# Nanobody substitutions against a plasmid stabilization protein

The site on this target, a plasmid stabilization protein from Spirosomataceae, posed a mixed chemical problem. Its helices and an adjoining strand presented hydrophobic side chains among charged, mostly acidic ones, so a binder had to cover a greasy surface while accommodating the charges beside it. All structures and binding outcomes described here were computed, not measured.

Target sequence: MKVEFDESFEKSIKKLKDPKIKAKLIDLIELLEEVNTVQTIPNIKKMQGFQSFYRIRMGDYRVGFELTDPTTILLIMVAHRKEIYRYFP

Starting nanobody: QVQLVESGGGLVQAGGSLRLSCGASGTGLDIFYMGWYRQASGKQRELVASIIDEGPLRYADSVKGRFTISRDNAKNTVYLQMNSLKPEDTAVYYCKALLSYNGKYSLYWGQGTQVTVSS

Folding the sequences together gives this model.
């Protein structure tokens, strides 16, 4: 799928300090580029009460995105599981 | 306005060496990821080596000990030193980057450079 990046994602990625989490994030982005549908993404959940917003579990971190059309993923945020739901969606 | 420009490909004998370069054009770039991928004829594109942010470095198992990735942040350039080349290293080599230009992150791909290793 096409992967685009929100301005808020840039801010959240700069807060990452753990090299292992950074590597996992790159692997996830490459997976998102390869998939044809969000339903095949491991560890994905649709956000309750929202039509087009999803989250992906990545260790103790979560990656939030919007499906802006059937083929386009807009990455919005990466944050620790304890923090992400204060800001996402 | 951001372009990735690869150079350094060519024809080389088995056991030889090549150095690939990938420069990101533009000013005010914030580079989070740069990596080398390769695609041999009739095969899927695969990761060869990458550098994430300030490091870690990653290598495909098939190139460990032979290839070295490095970066010159002042030039926004990544290098792939390829030693002890084998015919199976023959492929088009692509540079990929995740970088921010004017406050917007995007994924960029280079045009590719051919590496041919003869026996």
């Amino acid at each position: 799928m096409k992967v685009e990046f929100d301005e808020s994602f840039e801010k959240s990625i700069k807060k990452l300090k753990d090299p292992k989490i950074k590597a996992k994030l790159i692997d996830l982005i490459e997976l998102l580029e390869e998939v044809n549908t969000v339903q095949t993404i491991p560890n994905i959940k649709k956000m309750q009460g929202f039509q087009s917003f999803y989250r992906i579990r990545m260790g103790d971190y979560r990656v939030g995105f919007e499906l802006t059309d059937p083929t386009t993923i807009l990455l919005i945020m990466v944050a620790h599981r304890k923090e992400i739901y204060r800001y996402f969606p | 306005q951001v372009q990735l420009v690869e150079s350094g490909g060519g024809l080389v004998q088995a056991g030889g060496s090549l150095r690939l370069s990938c420069g990101a054009s533009g000013t005010g770039l914030d580079i989070f990821y740069m990596g080398w991928y390769r695609q041999a004829s009739g095969k899927q594109r695969e990761l060869v080596a990458s550098i994430i942010d300030e490091g870690p470095l990653r290598y495909a198992d098939s190139v460990k000990g032979r290839f070295t990735i490095s970066r010159d942040n002042a030039k926004n350039t990544v290098y792939l030193q390829m030693n002890s080349l084998k015919p199976e290293d023959t492929a088009v080599y692509y540079c990929k980057a995740l970088l921010s230009y004017n406050g917007k992150y995007s994924l960029y791909w280079g045009q590719g450079t051919q590496v041919t290793v003869s026996s």

Residues are numbered sequentially along each chain, without an antibody numbering scheme. In the starting model, the binder's CDR1 and CDR2 loops lay mainly against the target helix carrying Lys22 and Ile26, while CDR3 covered target Phe5 and its surroundings. Binder Lys96 formed salt bridges with target Glu30 and Glu33, and the binder's framework residue Tyr37 hydrogen-bonded to target Glu30. Each step made substitutions in the best binder so far, called the parent.

Step 1. I52E and Y105H replaced CDR2 Ile52, which rested against target Lys22, Ala23 and Ile26, and CDR3 Tyr105, which covered target Phe5, Glu10 and Ile13. In this binder, the pair was predicted to reduce binding sharply, and the parent was retained. The variant could not be placed reliably on the target. Putting more polar groups against hydrophobic surfaces was a plausible cause, although the two effects could not be separated.

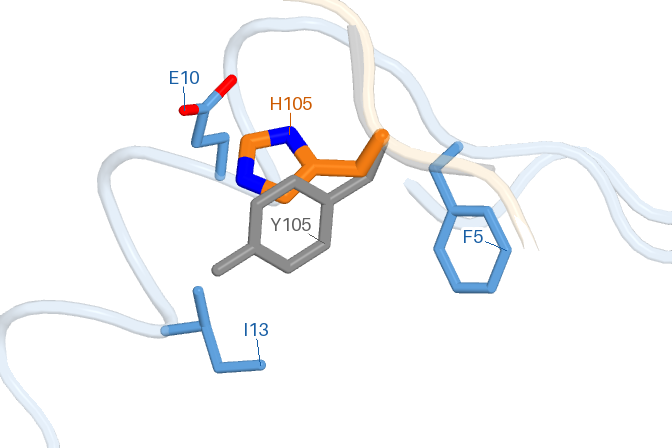
Y105H, overlaid on the parent's pose, with the old side chain gray, the new one orange, and target Phe5, Glu10 and Ile13 blue. In every panel, a dashed line is a polar contact in that particular model; a bond that most other predictions lack is treated as absent in the text.

Step 2. K104L and S106G altered CDR3, where Lys104 grazed target Glu10 and Ser106 grazed target Phe5. By the model's reckoning, the variant was a stronger binder than the parent, and both substitutions were carried forward. Leu104 settled against target Glu7, Gly106 remained marginal, and binder Leu107 gained contact with target Val3. Leucine may have supplied better packing, or glycine may have let the loop sit closer.

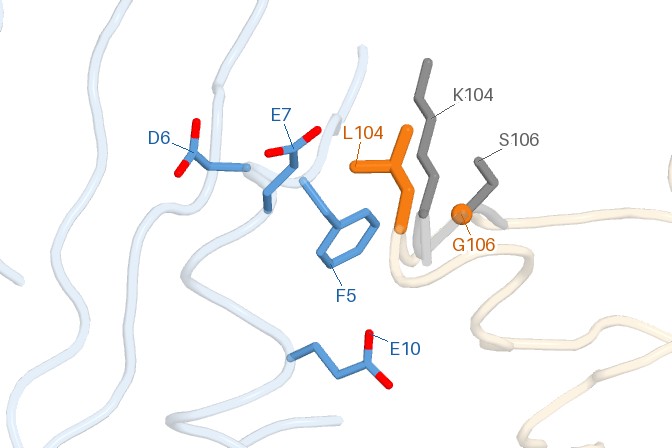
K104L and S106G beside target Phe5, Asp6, Glu7 and Glu10.

Step 3. D30N and L107T changed CDR1 Asp30, which lay near the like charge of target Glu10, and CDR3 Leu107, which contacted target Val3, Phe5, Ile29 and Glu33. With these swapped in, the binder ended up far weaker in the prediction, and neither was kept. No dependable pose emerged. A short, polar threonine probably covered the leucine's patch poorly, but this step alone could not apportion the loss.

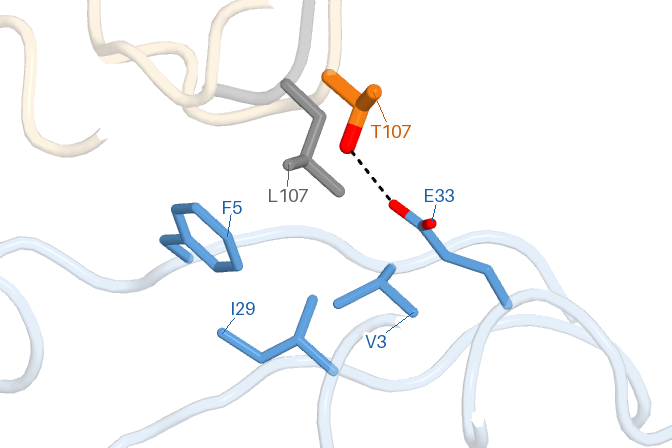
L107T with target Val3, Phe5, Ile29 and Glu33.

Step 4. E54G and P56I lay in CDR2, where Glu54 had no lasting target contact and Pro56 rested on target Pro19. Modelled in complex with the target, the variant appeared to bind more strongly, and it became the parent. Ile56 still met Pro19, Gly54 brushed target Lys22, and binder Phe32 now reached target Leu25. Removing a proline and adding a glycine may have freed the loop to fit the helix.

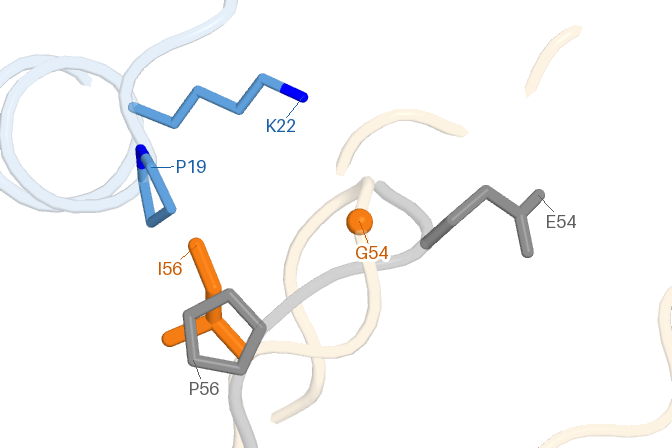
P56I and E54G near target Pro19 and Lys22.

Step 5. F32I and I56Q replaced CDR1 Phe32, which sat among target Ile13, Lys22, Leu25 and Ile26, and Ile56, which met target Pro19. The substitutions greatly reduced predicted binding and were dropped. Ile32 held only Ile13, Gln56 skimmed target Pro19, Lys20 and Ala23, and binder Ile52 lost target Ile26. Isoleucine apparently could not span the helices as the ring had, and polar glutamine may have added to the cost.

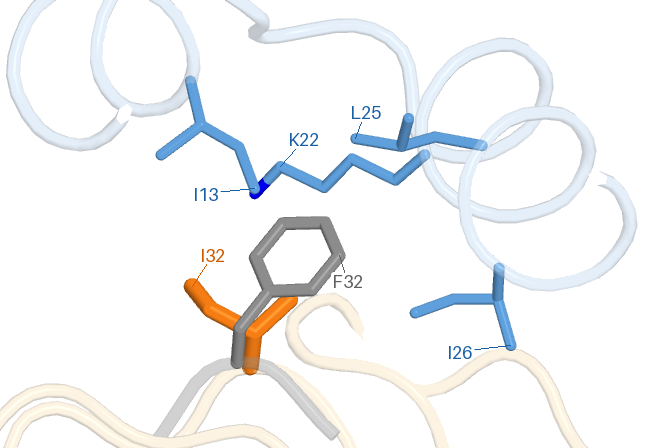
F32I with target Ile13, Lys22, Leu25 and Ile26.

Step 6. L57K and Y101S changed CDR2 Leu57 and CDR3 Tyr101, neither of which touched the target consistently. The model rated the variant about as good a binder as the parent, which stayed in place. Neither new side chain engaged the target, which probably explained the tolerance. Elsewhere, binder Asp30 gained a salt bridge to target Lys14, binder Leu98 reached target Ile26, and binder Ser100 lost its hydrogen bond to target Glu10.

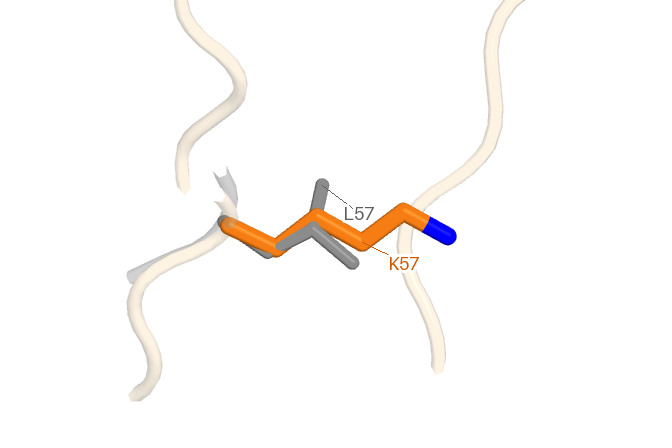
L57K, with no target residue near enough to be drawn.

Step 7. I56L and G103Y replaced Ile56, on target Pro19, and CDR3 Gly103, which lightly touched target Glu7 and Glu10. After the exchange, the binder was predicted to bind much like the parent and was not adopted. Leu56 preserved the Pro19 contact and Tyr103 lay against Glu10, while target Ile26 traded binder Ile52 for binder Leu98. Leucine seemed an adequate stand-in for isoleucine, and the added ring brought no evident net benefit.

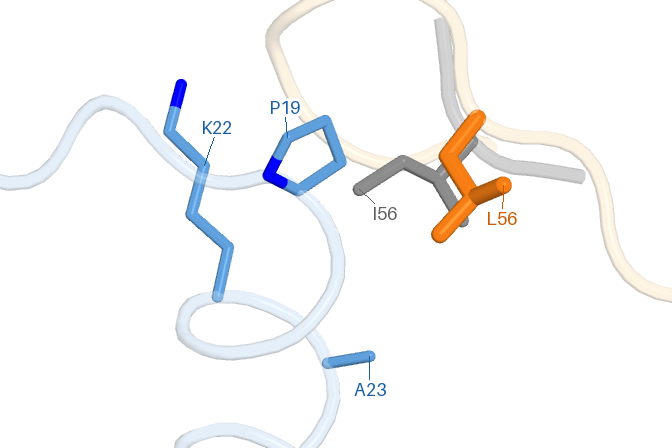
I56L beside target Pro19, Lys22 and Ala23.

Step 8. F32W and D53W enlarged Phe32, which contacted target Ile13, Lys22, Leu25 and Ile26, and CDR2 Asp53, which formed a salt bridge with Lys22. In the modelled complex, the variant appeared to be a far weaker binder and was set aside. Trp32 kept the same partners, while Trp53 made a backbone hydrogen bond to Lys22 but no salt bridge. The missing charge pair, the added bulk, or both could have been responsible.

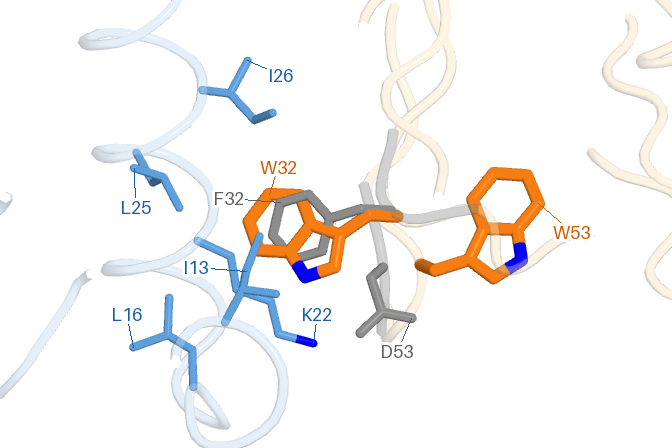
F32W and D53W with target Ile13, Leu16, Lys22, Leu25 and Ile26.

Step 9. I56M and L98W changed Ile56, on target Pro19, and CDR3 Leu98, on target Phe5. In this binder, they cut predicted binding steeply, so the parent stood. Met56 touched target Pro19 and Ala23, and Trp98 spread across target Phe5, Phe9, Ile13, Leu25, Ile26 and Ile29. However, binder Phe32 lost Leu25 and binder Tyr105 lost Phe9. The large indole may have gained its contacts by displacing well-fitted neighbours.

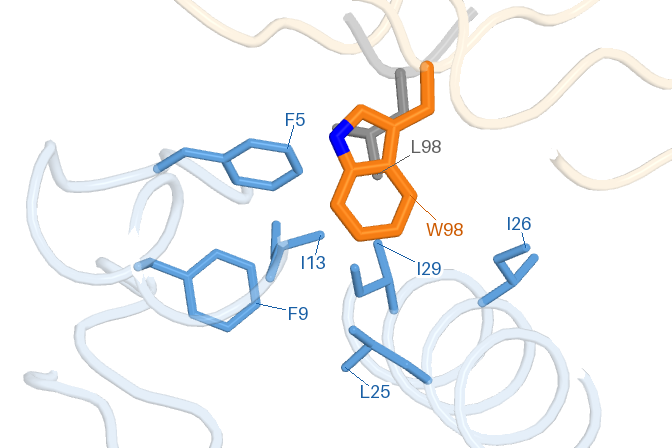
L98W among target Phe5, Phe9, Ile13, Leu25, Ile26 and Ile29.

Step 10. I52T and L104I replaced Ile52, against target Lys22, Ala23 and Ile26, and Leu104, against target Glu7. By the model's estimate, the variant bound far more weakly than the parent and was discarded. Ile104 retained Glu7, but Thr52 retained only Ile26. Target Glu30 gained a hydrogen bond from binder Tyr33 but lost its salt bridge to binder Lys96, and CDR3 lost packing against target Val3 and Phe9. The smaller, polar threonine may have unsettled the interface, though it was not tested alone.

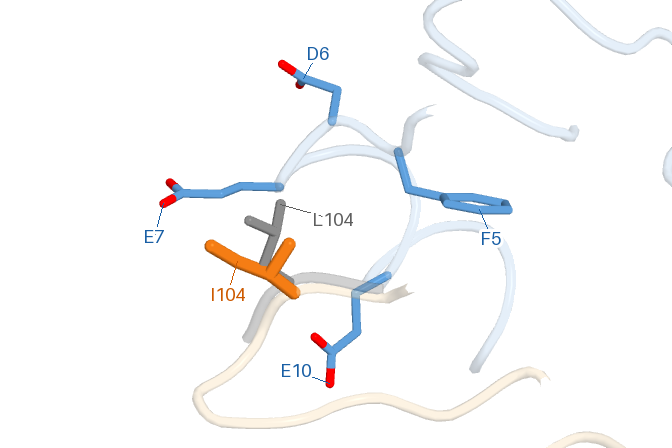
L104I near target Phe5, Asp6, Glu7 and Glu10.

Step 11. D30N and Y101S changed Asp30, close to the negative charge of target Glu10, and Tyr101, which had no stable target partner. With both swapped in, the binder ended up stronger in the prediction and became the parent. Asn30 only brushed Glu10, Ser101 stayed clear of the target, and binder Ser100 lost its hydrogen bond to Glu10. Relief of charge repulsion was a likely explanation, since Y101S had accompanied no gain in step 6, but neither substitution was isolated. The result also pointed to L107T as the liability in step 3.

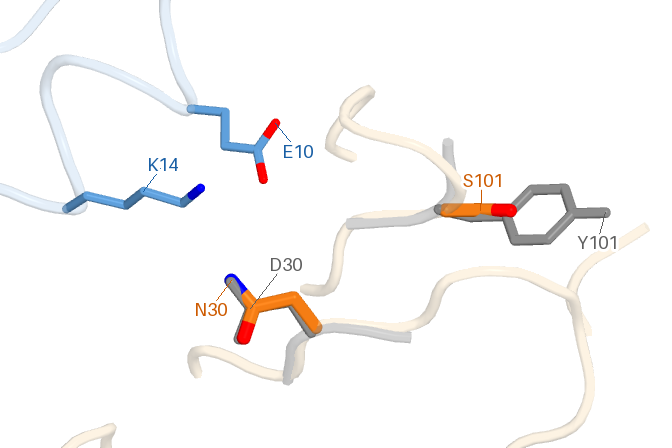
D30N and Y101S with target Glu10 and Lys14.

Step 12. F32W and L98V replaced Phe32, among target Ile13, Lys22, Leu25 and Ile26, and Leu98, on target Phe5. Modelled with the target, the variant seemed a much weaker binder and was not kept. Both new residues retained those partners, and binder Trp109 gained a hydrogen bond to target Glu33. Binder Tyr105 and Leu107, however, lost target Phe9 and Val3, respectively. The altered side-chain sizes may have shifted CDR3 out of its close fit.

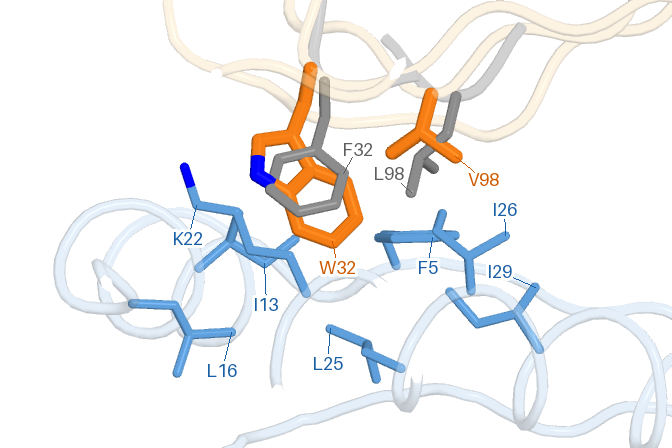
F32W and L98V with target Phe5, Ile13, Leu16, Lys22, Leu25, Ile26 and Ile29.

Step 13. F32Y and R58W changed Phe32, in the same largely hydrophobic patch, and CDR2 Arg58, the salt-bridge partner of target Asp27. Together they lowered predicted binding severely, leaving the parent unchanged. The complex was too uncertain for contacts to be read. Tryptophan could not replace the arginine's charge, and the tyrosine hydroxyl may have been costly to bury.

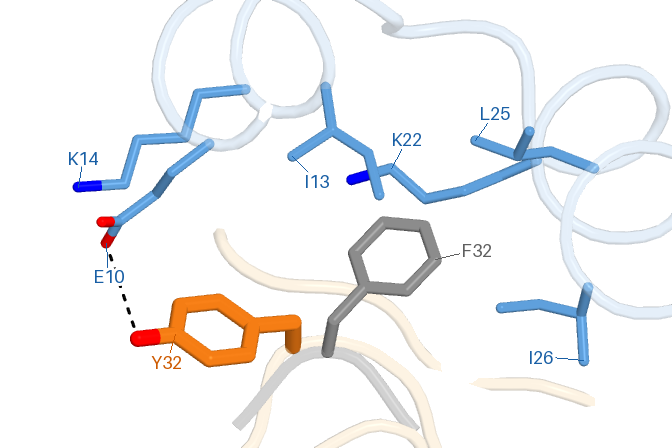
F32Y with target Glu10, Ile13, Lys14, Lys22, Leu25 and Ile26.

Step 14. F32Y and I52V altered Phe32 and Ile52, which shared target Lys22 and Ile26 among their partners. The model judged the variant far weaker than the parent, and it was dropped. Tyr32 missed target Leu25, and Val52 made no persistent contact. Binder Leu57 reached target Ala23, but binder Asp53 lost its salt bridge and binder Ile56 left target Pro19 and Lys22. Either small change could have loosened CDR2 from the helix.

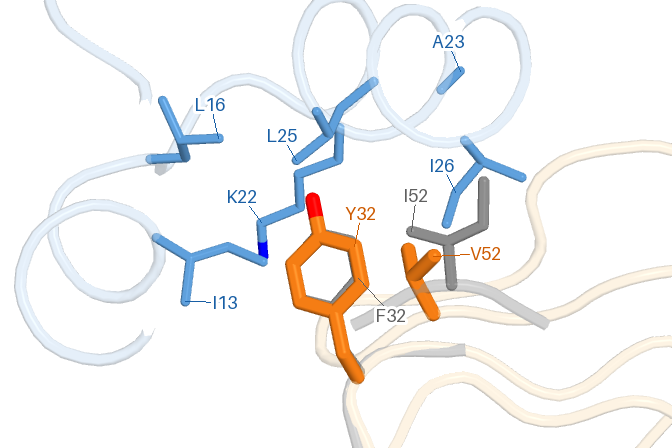
F32Y and I52V with target Ile13, Leu16, Lys22, Ala23, Leu25 and Ile26.

Step 15. F32N and Y105W replaced Phe32, which spanned target Ile13, Lys22, Leu25 and Ile26, and Tyr105, which covered target Phe5, Phe9, Glu10 and Ile13. The exchange left a binder predicted to be much weaker, and the parent was retained. Asn32 scarcely reached Ile13 and Ile26, Trp105 missed Phe9, and binder Ile56 lost Lys22. A small amide probably left the hydrophobic patch poorly covered, and the larger ring at 105 may also have fitted less well.

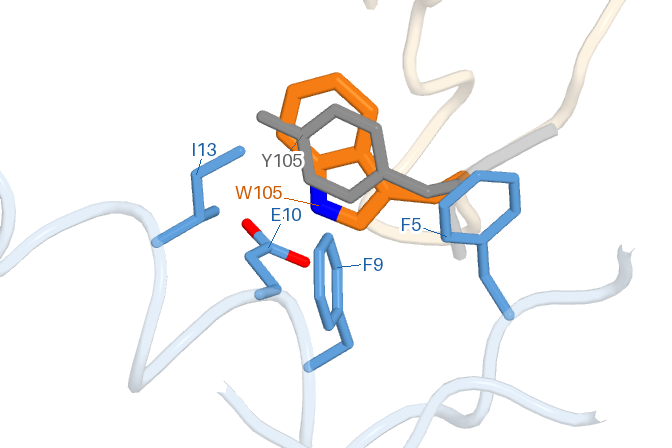
Y105W beside target Phe5, Phe9, Glu10 and Ile13.

Step 16. R58S and Y105E changed Arg58, paired with target Asp27, and Tyr105, over target Phe5, Phe9, Glu10 and Ile13. When modelled with the target, the variant appeared far weaker and was set aside. No trustworthy binding arrangement was found. Serine could not form the salt bridge, and glutamate would have put a negative charge by hydrophobic residues and Glu10, so both plausibly contributed.

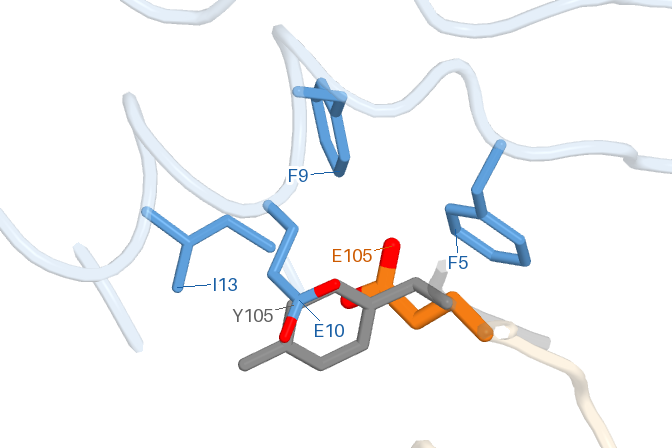
Y105E with target Phe5, Phe9, Glu10 and Ile13.

Step 17. L98F and Y105F replaced Leu98, on target Phe5, and Tyr105, on target Phe5, Phe9, Glu10 and Ile13. In this binder, the pair reduced predicted binding and was not carried forward. Phe105 kept the tyrosine's partners, and Phe98 added target Phe9, Ile13, Ile26 and Ile29. Binder Ser100 regained its hydrogen bond to Glu10, but target Lys22 lost a backbone hydrogen bond with binder Asp53 and packing with binder Ile56. As in step 9, bulk at 98 may have disturbed other contacts, although the missing hydroxyl could also have mattered.

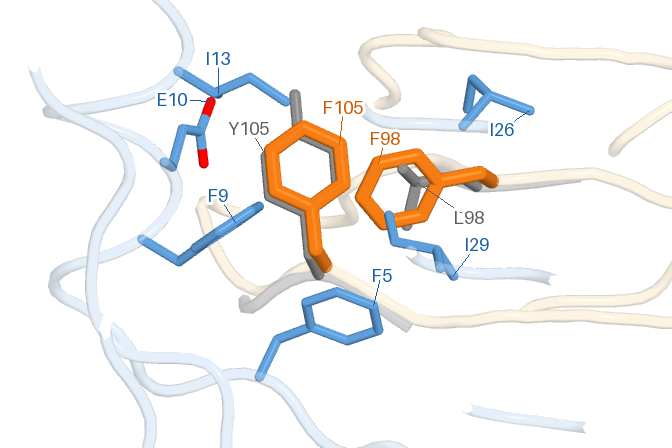
Y105F and L98F among target Phe5, Phe9, Glu10, Ile13, Ile26 and Ile29.

Step 18. R58T and L98Y changed Arg58, salt-bridged to target Asp27, and Leu98, against target Phe5. By the model's reckoning, the variant was a far weaker binder, and the parent remained. Its position on the target was unresolved. Loss of the charge pair and crowding by a larger, more polar ring were both reasonable explanations.

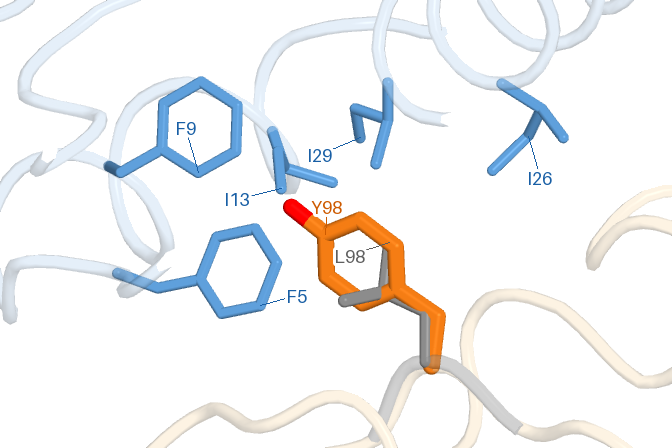
L98Y with target Phe5, Phe9, Ile13, Ile26 and Ile29.

Step 19. G106I and L107V replaced Gly106, which grazed target Phe5, and Leu107, which contacted target Val3, Phe5, Ile29 and Glu33. With these swapped in, predicted binding ended up far weaker, and neither was kept. Ile106 remained marginal and Val107 held only Phe5. Binder Asn30 gained a hydrogen bond to target Glu10, but binder Ile52 lost target Ala23, and binder Asp53 lost its salt bridge and hydrogen bond to target Lys22. Valine was probably too short for this patch, and isoleucine may have stiffened the loop.

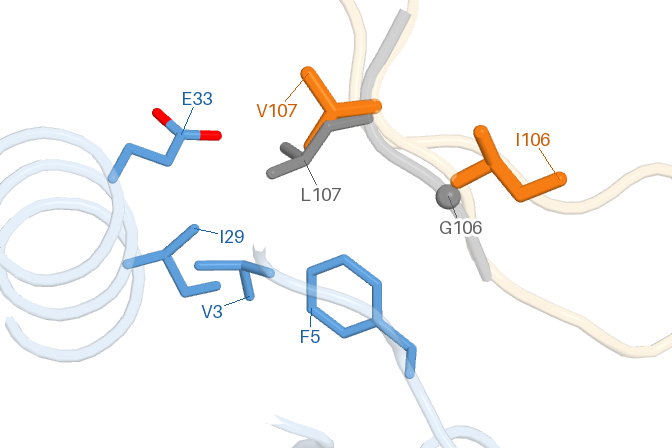
L107V and G106I with target Val3, Phe5, Ile29 and Glu33.

The best design overall was the one made in step 11, carrying D30N, E54G, P56I, Y101S, K104L and S106G. It was predicted to bind far more strongly than the starting nanobody, and its interface was modelled with confidence.

Final nanobody: QVQLVESGGGLVQAGGSLRLSCGASGTGLNIFYMGWYRQASGKQRELVASIIDGGILRYADSVKGRFTISRDNAKNTVYLQMNSLKPEDTAVYYCKALLSSNGLYGLYWGQGTQVTVSS

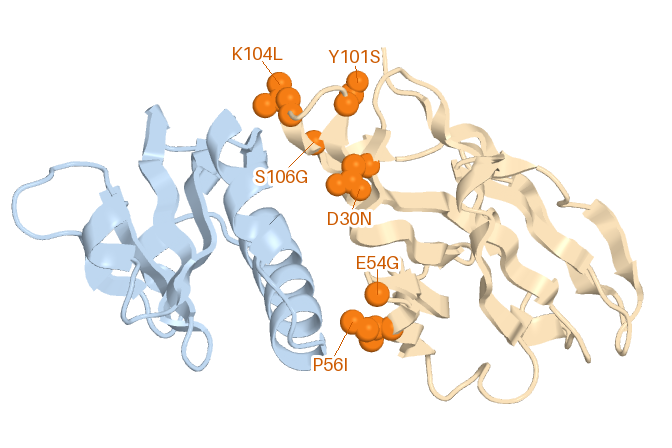
The final complex, with the target pale blue, the binder pale orange, and side chains that differ from the start shown as orange spheres.

For this target, the predictions favored a closely fitted hydrophobic centre built from the binder's original residues. Phe32 spanned the helices, Ile52 and Tyr33 lay against target Ile26, and Leu98, Tyr105 and Leu107 surrounded target Phe5. The preferred side chains were a plain phenyl ring at 32, tyrosine at 105, and full-length isoleucine or leucine at 52, 98 and 107. Every variant that changed one of these five positions fared worse, although each carried a second substitution.

Around that centre, the favored designs kept complementary polar groups: binder Asp53 for target Lys22, binder Arg58 for target Asp27, binder Lys96 for target Glu30 and Glu33, and binder Tyr37 for target Glu30. Binder Tyr33, Tyr37 and Lys96 were never varied, so their roles rested on modelled contacts alone.

The predicted gains came at the binder's rim, from pairs that introduced aliphatic residues at 56 and 104, glycines at 54 and 106, and a neutral amide at 30 together with serine at 101. The predictions argued against shortening the central side chains or making them polar, giving up salt bridges, and forcing larger rings into the centre, even when those rings touched more of the target.